Engineer: The starting design is an antibody Fv against a MafI family immunity protein from Nocardioides sp.

Target: MNAYLLECVGFFEEVRGMVPAIDLADARSLLDHGEPAEGVSILAWVLAEQGITITNEMAAKVRRLTAELIDPQDLPAQFRV

Starting design: VH: EVQLVQSGAEVKKPGESLNISCKASGYTFTDDLIAWVRQLPGKGLEWMGIIDPEYSETRYSPSFQGQVTISADKSISTAYLQWRSLKASDSAVYYCARHGLSFHSFDLWGRGTLVTVSS VL: QSVLTQPPSVSGAPGQRVTISCAGSSSNIGAAFSVYWYQQLPGTAPKLLIYGNDKRPSGVPDRFSGSKSGTSASLAITGLQAEDEADYYCQSRDRFGPASTVFGTGTKVTVL

A model of the two together, with the target as the first chain:
Amino acid sequence: MNAYLLECVGFFEEVRGMVPAIDLADARSLLDHGEPAEGVSILAWVLAEQGITITNEMAAKVRRLTAELIDPQDLPAQFRV
Amino acid sequence: EVQLVQSGAEVKKPGESLNISCKASGYTFTDDLIAWVRQLPGKGLEWMGIIDPEYSETRYSPSFQGQVTISADKSISTAYLQWRSLKASDSAVYYCARHGLSFHSFDLWGRGTLVTVSS
Amino acid sequence: QSVLTQPPSVSGAPGQRVTISCAGSSSNIGAAFSVYWYQQLPGTAPKLLIYGNDKRPSGVPDRFSGSKSGTSASLAITGLQAEDEADYYCQSRDRFGPASTVFGTGTKVTVL
């Protein structure tokens, strides 16, 4: 498992337990099937939709992990700064 | 053989209840999600909602929230779509589909259940 | 609920190339979510045709290809055959709802 994928899985594990398991299923599938950046993006939207408080550290991590796939303006507002 | 087997066609009247089923075989039922998809006559596919059979957690399309109930019985590897009171506008084919090999991919489909609601 | 817009029909002669557009928005394809395609032969259930924008499951011929750009996606069928006459649906995730899925409006392919 490469360092980038380990970091994306690590973020998934940080989010696990914050929201119901069914809301993580899409992200888990993407992480397992070679689309970790899309998986992290879905986690960001799940957190934002459910009103979870987003730390500056989480926001910076999400922006970094999705940078090559996703324009920052397409992330939830809480993650853009 | 990996398959989803749906219950047979239904002819009902407005106001009647209905429960249609989707039985999984050939894979571990609780490993994947099951979605229900409606197809009105001559129309396209509409996602209705999805269930995680492991935890019996559901999510519904806004258009179907409160209109149907999705459930599962993991002891018999079966998902259900239920109406309390059918309307003529519920006449359609209803598919169950597994969220499987692809990301948001419905890689396994039942053959569909035709529901006809008429007076 | 959001929908992905497809042309109602396209047609081609055997051996020709046809394309099917799938127009989304910033809430789905434009949010960098993957696009999937399904083939529905007359009187049958849909079958997965393309996943992850451009990947084919085992058994799907390479004359089917997918692509994605911006807020839109496209399915191309080359070497059109009579058996390709079917309805085709794109599908993606929508960010405005938990576990949310949106289907395209569907395109009937007619082989002349």

How does it sit?

Analyst: Every structure and outcome here is computed, and none is measured. Numbering runs sequentially along each chain. On a mostly helical site, VH CDR-H2 covers target A21 to D23, CDR-H3 lies near D26, and the VL loops reach E35, E38, I42 and W45.

Engineer: What about VH E57L/L101F with VL R93K? E57 hydrogen-bonds to target I22's backbone, L101 grazes H33, and R93 pairs with D26 and touches I42.

Analyst: Predicted affinity is far lower. No reliable pose emerges, so blame is hard to assign, though leucine cannot make E57's hydrogen bond.

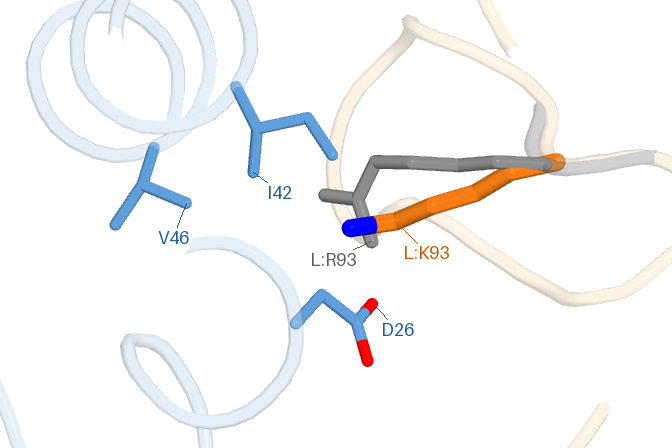
VL R93K near target D26, I42 and V46, laid onto the earlier pose, with the old side chain gray, the new orange and target residues blue. The close-ups each come from a single predicted structure, whose polar contacts are dashed; some don't hold up in repeat predictions, and the text doesn't count them.

Engineer: And VH D52Y with VL A32G? D52 touches target I22, while A32 rests against L69 and I70.

Analyst: That is expected to help, and becomes the baseline. Y52 covers both A21 and I22, VH E57 gains A21, and G32 only brushes the target. An aromatic ring plausibly suits this nonpolar patch better than a charge, though the edits aren't separated.

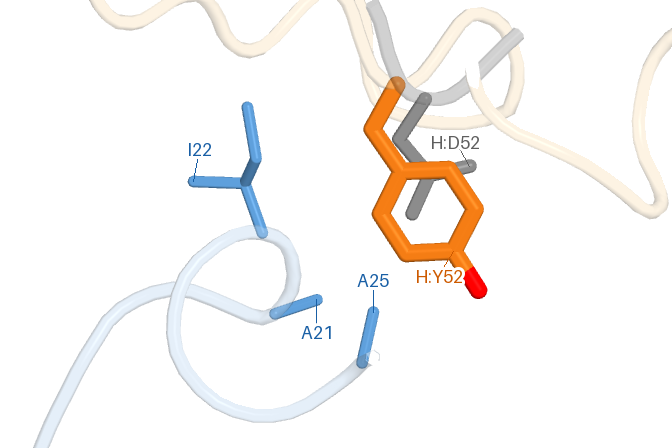
VH D52Y beside target A21, I22 and A25.

Engineer: Next is VL G32I/F33M/P98Y. G32 skims target E38, L69 and I70, F33 contacts I42, and P98 is just within reach of E49.

Analyst: It is expected to hurt. I32 meets E38 and I70, M33 keeps I42, and Y98 reaches I22, but VL K55 loses its salt bridge to E35. The added bulk may shift VL.

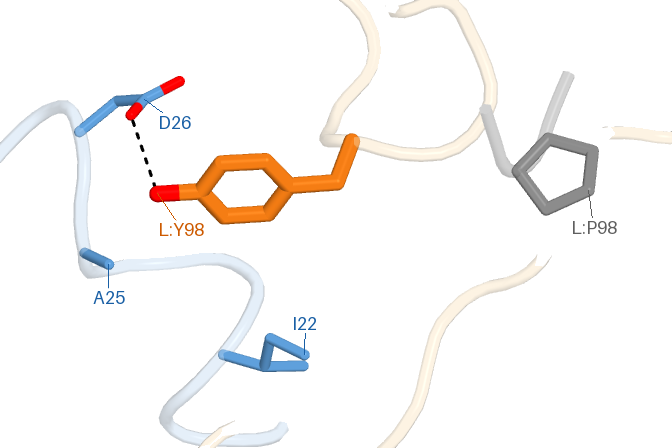
VL P98Y with target I22, A25 and D26, the old binder laid onto the new pose.

Engineer: What of VH Y52F/E57D? Both residues touch target A21 and I22, and E57 also contacts P20 and hydrogen-bonds to the A21 and I22 backbone.

Analyst: The pair is predicted to destabilize the complex greatly, leaving no dependable pose. Aspartate may be too short for those bonds, though Y52's lost hydroxyl could matter too.

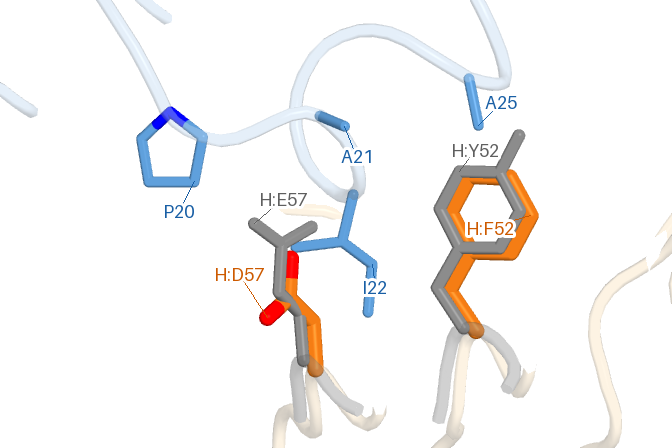
VH E57D/Y52F near target P20, A21, I22 and A25.

Engineer: How about VH H104A with VL R95K? H104 hydrogen-bonds to target S29 and touches L30, while R95 lies against W45 and bonds to D74's backbone.

Analyst: Predicted affinity is higher, so both edits enter the baseline. K95 keeps W45, A104 touches D26 and L30, and the backbones of VH G100, F103 and A104 bond to S29, replacing L101's bond. Alanine may let the loop settle closer.

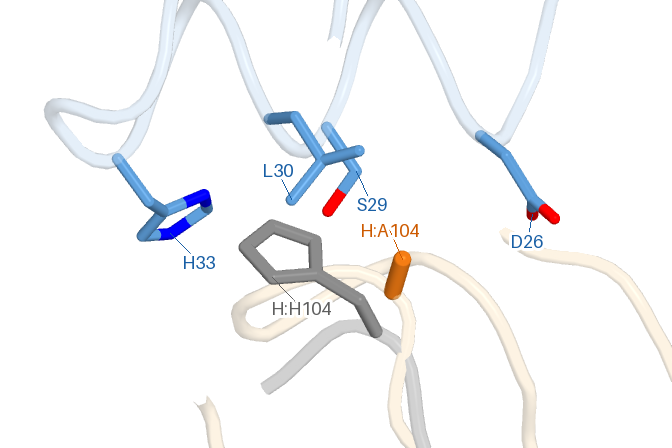
VH H104A among target D26, S29, L30 and H33.

Engineer: Then VH Y52L/R59F? Y52 covers target A21 and I22, and R59 touches I22 and pairs with D23.

Analyst: This is expected to reduce affinity sharply. There is no trustworthy pose, but losing both the ring at 52 and the salt bridge is a plausible cause.

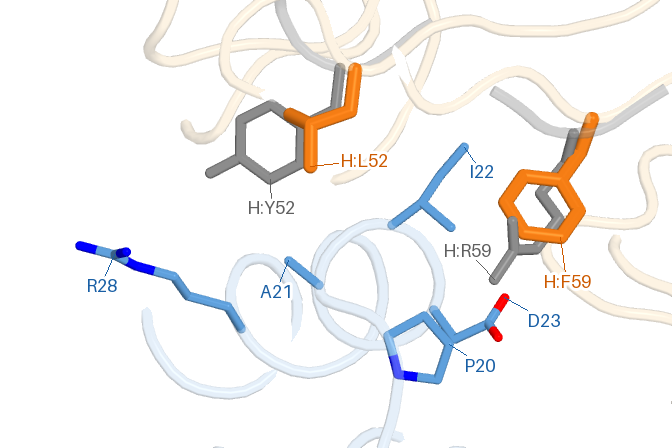
VH R59F/Y52L near target P20 to D23 and R28.

Engineer: And VH L101G/S102I/F103Y? L101's backbone bonds to target H33, S102 grazes S29 and H33, and F103 touches H33 and E35 while its backbone bonds to S29.

Analyst: Predicted affinity is about unchanged, and the baseline stays. Y103 adds L30 and a bond to H33's backbone, but the backbone bonds from 101 and 104 disappear, perhaps cancelling the gain.

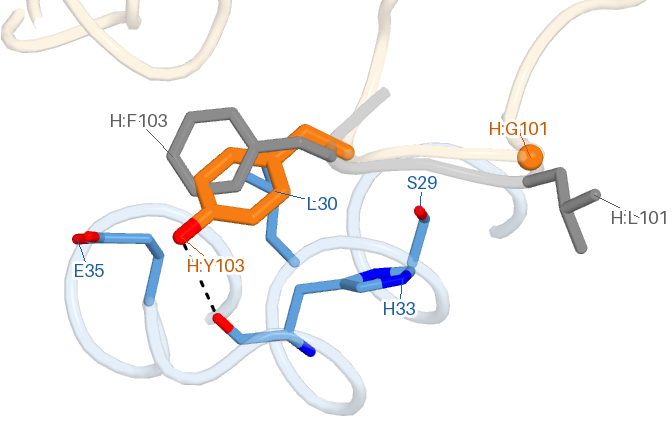
VH F103Y/L101G beside target S29, L30, H33 and E35.

Engineer: What about VH A104S with VL F33Y? A104 touches target D26 and L30 and bonds to S29, and F33 contacts I42 and W45.

Analyst: They are expected to hurt. Y33 trades W45 for E38. S104 and VH L101 bond to S29, but G100 and F103 no longer do, suggesting a less favorable loop arrangement.

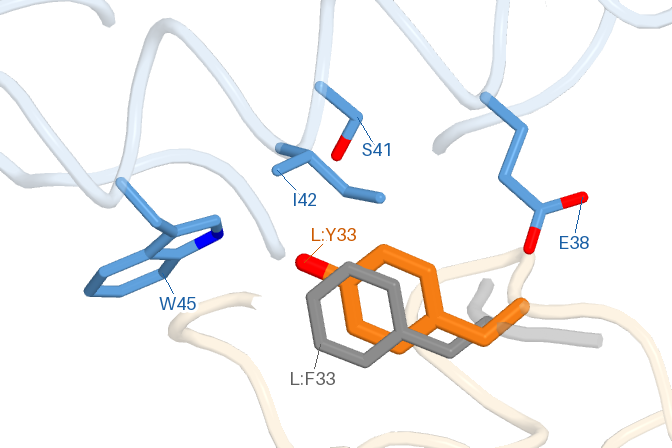
VL F33Y near target E38, S41, I42 and W45.

Engineer: Consider VL Y36V/R93K. Y36 brushes target L30, and R93 pairs with D26 and touches I42.

Analyst: Predicted affinity is much lower. K93 keeps the salt bridge but loses I42, V36 has no stable contact, and neighboring contacts with S29, W45 and E49 go. Charge alone may be insufficient at 93, or Y36 may support the loops.

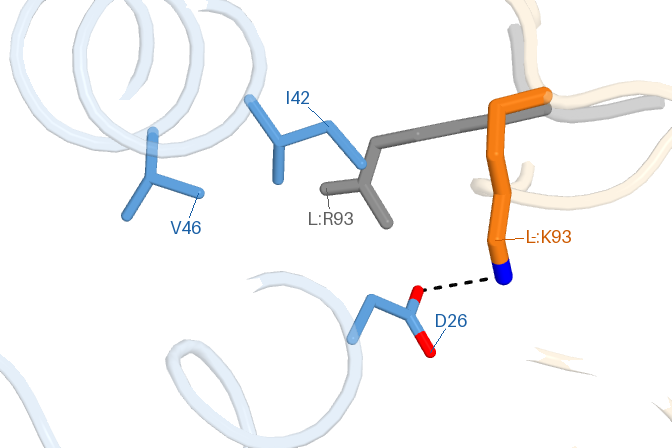
VL R93K with target D26, I42 and V46.

Engineer: And VH R59Y/F103K? R59 holds target I22 and D23, while F103 meets S29, H33 and E35.

Analyst: They are predicted to destabilize the complex severely. The pose changes, with Y59 against H33 and K103 pairing with E68. Losing the D23 anchor may permit that move.

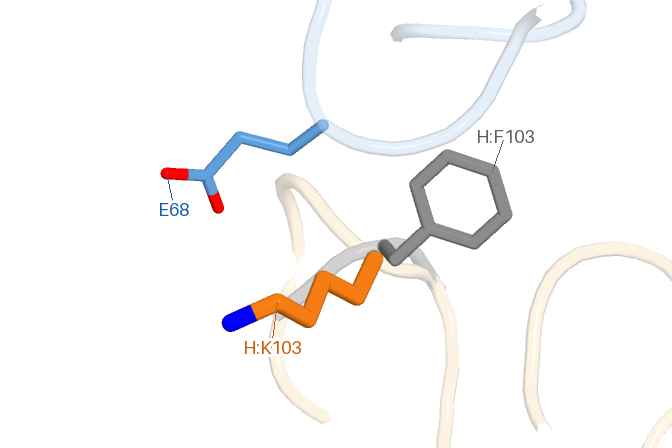
VH F103K with target E68, the old binder laid onto the new pose.

Engineer: How does VH A104Y with VL G97D fare? A104 meets target D26, S29 and L30, and G97's backbone bonds to E49.

Analyst: It is expected to reduce affinity. Y104 touches S29, L30 and H33, but VH G100 and F103 lose their S29 bonds. D97 makes no lasting contact. The ring may crowd the loop, and E49 may repel aspartate.

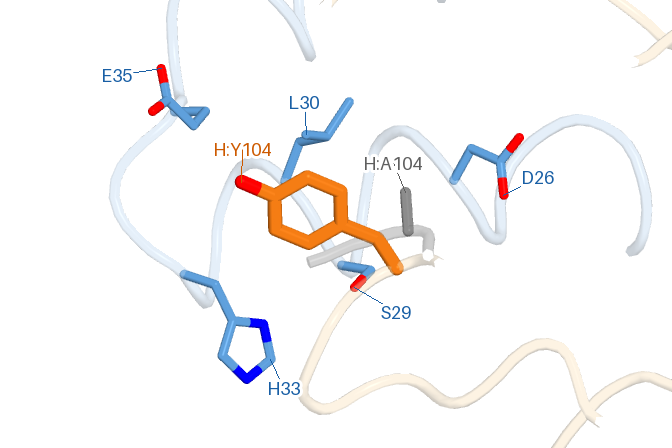
VH A104Y among target D26, S29, L30, H33 and E35.

Engineer: What about VH L101S/S102I/F103G? The backbones of L101 and F103 bond to target H33 and S29 respectively, S102 skims both, and F103's ring touches H33 and E35.

Analyst: This is expected to enhance affinity, and becomes the baseline. S101 and G103 keep those backbone bonds, I102 remains marginal, and VH L33 gains I22. Several other contacts vanish, so the contacts don't readily explain the gain.

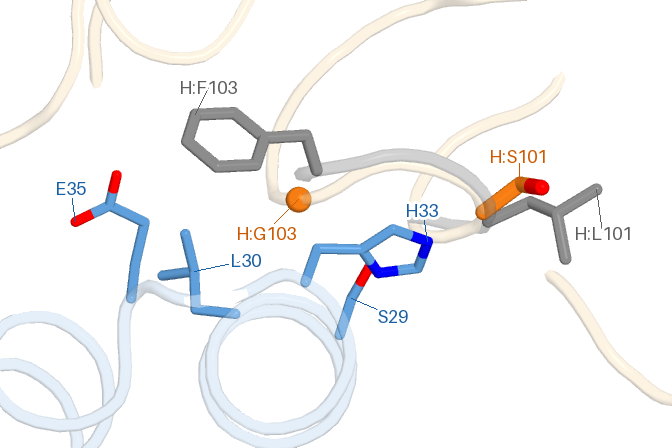
VH F103G/L101S beside target S29, L30, H33 and E35.

Engineer: Next, VH E57F with VL K95W? E57 grips target P20 to I22 with backbone hydrogen bonds, and K95 rests against W45.

Analyst: That is expected to hurt badly, and no credible pose forms. Phenylalanine cannot supply E57's bonds, though the bulky tryptophan may contribute.

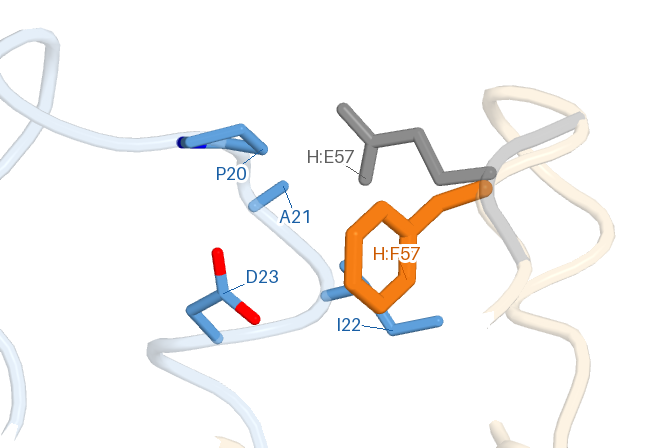
VH E57F near target P20 to D23, laid onto the earlier pose.

Engineer: And VH T58Q/I102W? T58 just grazes target I22, as I102 does S29 and H33.

Analyst: Predicted affinity holds roughly level, so neither is kept. Q58 stays peripheral, while W102 reaches L30, H33 and E35 without evident benefit.

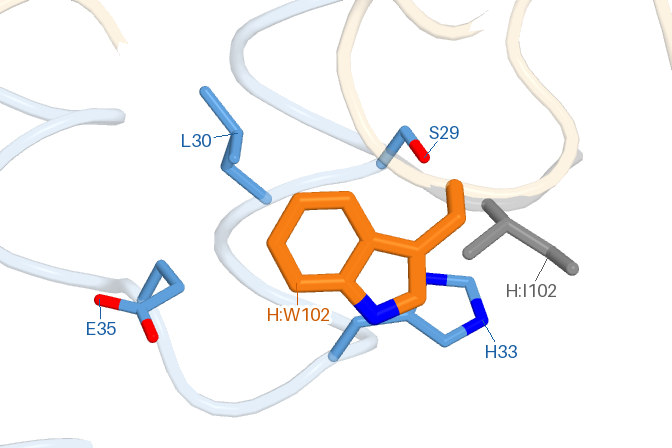
VH I102W beside target S29, L30, H33 and E35.

Engineer: What of VH T58Y/A104N? T58 is at the fringe of target I22, and A104 now only brushes D26.

Analyst: Little change is expected, and the baseline stands. Y58 remains marginal. N104 touches D26 and L30 and bonds to D26's backbone, perhaps just repaying the cost of burying a polar group.

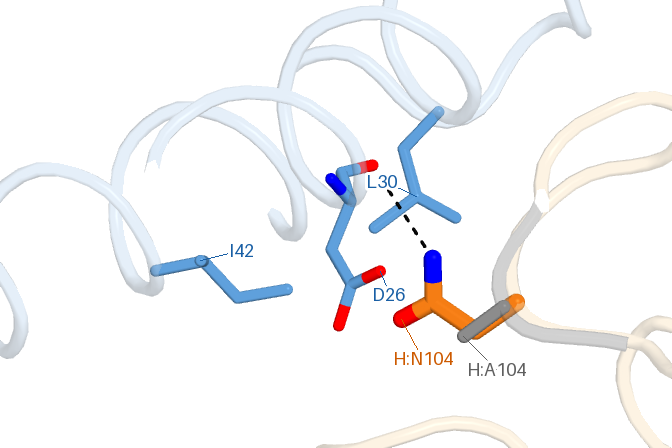
VH A104N near target D26, L30 and I42.

Engineer: How about VH S101G with VL R93L/F96S? S101's backbone bonds to target H33, R93 holds D26 and I42, and F96 touches W45.

Analyst: They are predicted to destabilize the complex. G101 keeps its bond, L93 touches D26 and I42 without a salt bridge, and S96 leaves W45. The VL losses are the likelier cause.

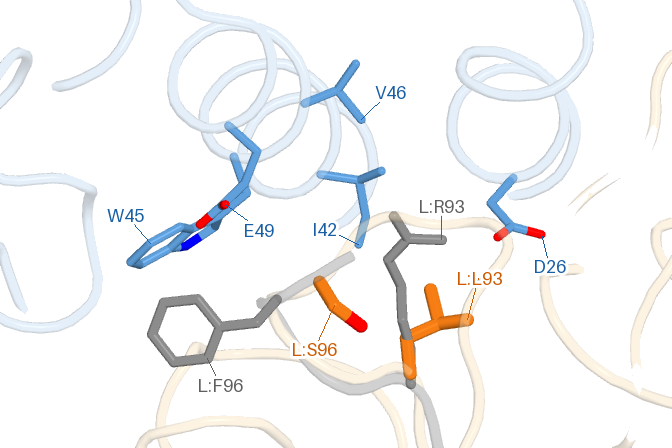
VL R93L/F96S with target D26, I42, W45, V46 and E49.

Engineer: And VH R59Q with VL S34L? R59 touches target I22 and pairs with D23, while S34 bonds to E38 through both backbone and side chain.

Analyst: Predicted affinity is far lower. Q59 keeps I22 but offers D23 only a neutral hydrogen bond. L34 contacts E35 and E38 and retains just the backbone bond. Both acids probably lose a better partner.

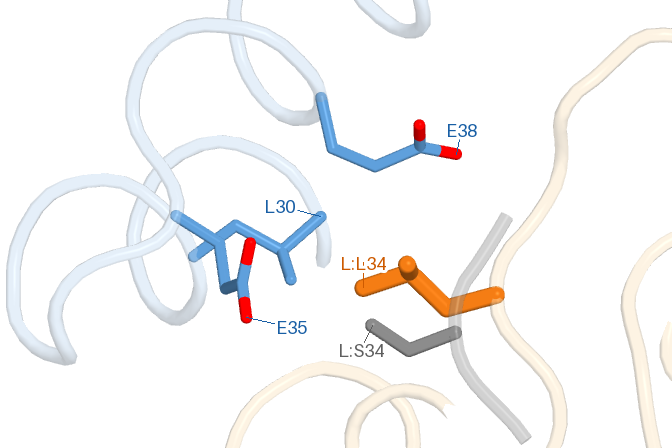
VL S34L beside target L30, E35 and E38.

Engineer: Which design comes out best?

Analyst: The one carrying VH D52Y/L101S/S102I/F103G/H104A and VL A32G/R95K. Its predicted affinity is far higher than the start's, and its interface is modelled with confidence.

Final design: VH: EVQLVQSGAEVKKPGESLNISCKASGYTFTDDLIAWVRQLPGKGLEWMGIIYPEYSETRYSPSFQGQVTISADKSISTAYLQWRSLKASDSAVYYCARHGSIGASFDLWGRGTLVTVSS VL: QSVLTQPPSVSGAPGQRVTISCAGSSSNIGAGFSVYWYQQLPGTAPKLLIYGNDKRPSGVPDRFSGSKSGTSASLAITGLQAEDEADYYCQSRDKFGPASTVFGTGTKVTVL

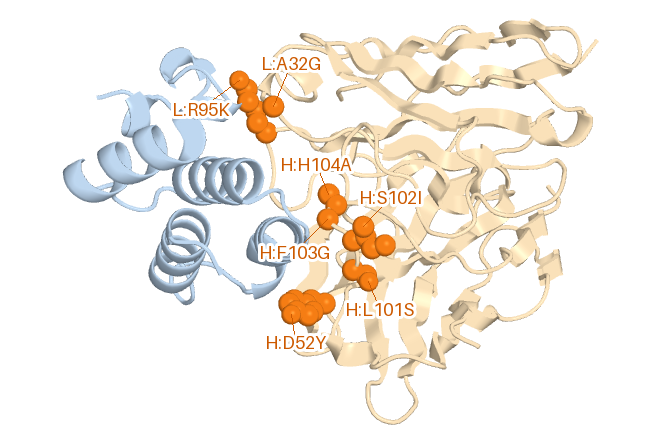
The final complex, target pale blue and binder pale orange, with side chains that differ from the start as orange spheres.

Engineer: So what does this target want?

Analyst: The predictions favor tyrosine at VH 52 over target A21 and I22, with glutamate at VH 57 reaching their backbone. The target's acids favor complementary partners: VH R59 for D23, VL R93 for D26, VL K55 for E35 and VL S34 for E38. Target I42 and W45 suit the nonpolar surfaces of VL F33, K95 and F96. CDR-H3 does best with small residues at 101, 103 and 104, bonding through its backbone to S29 and H33, while VH 58 and 102 appear tolerant.

Since the edits come in groups, individual roles remain inferences. Still, the predictions argue against replacing VH E57, VH R59 or VL R93, even with similar residues, and against adding bulk merely to gain contacts.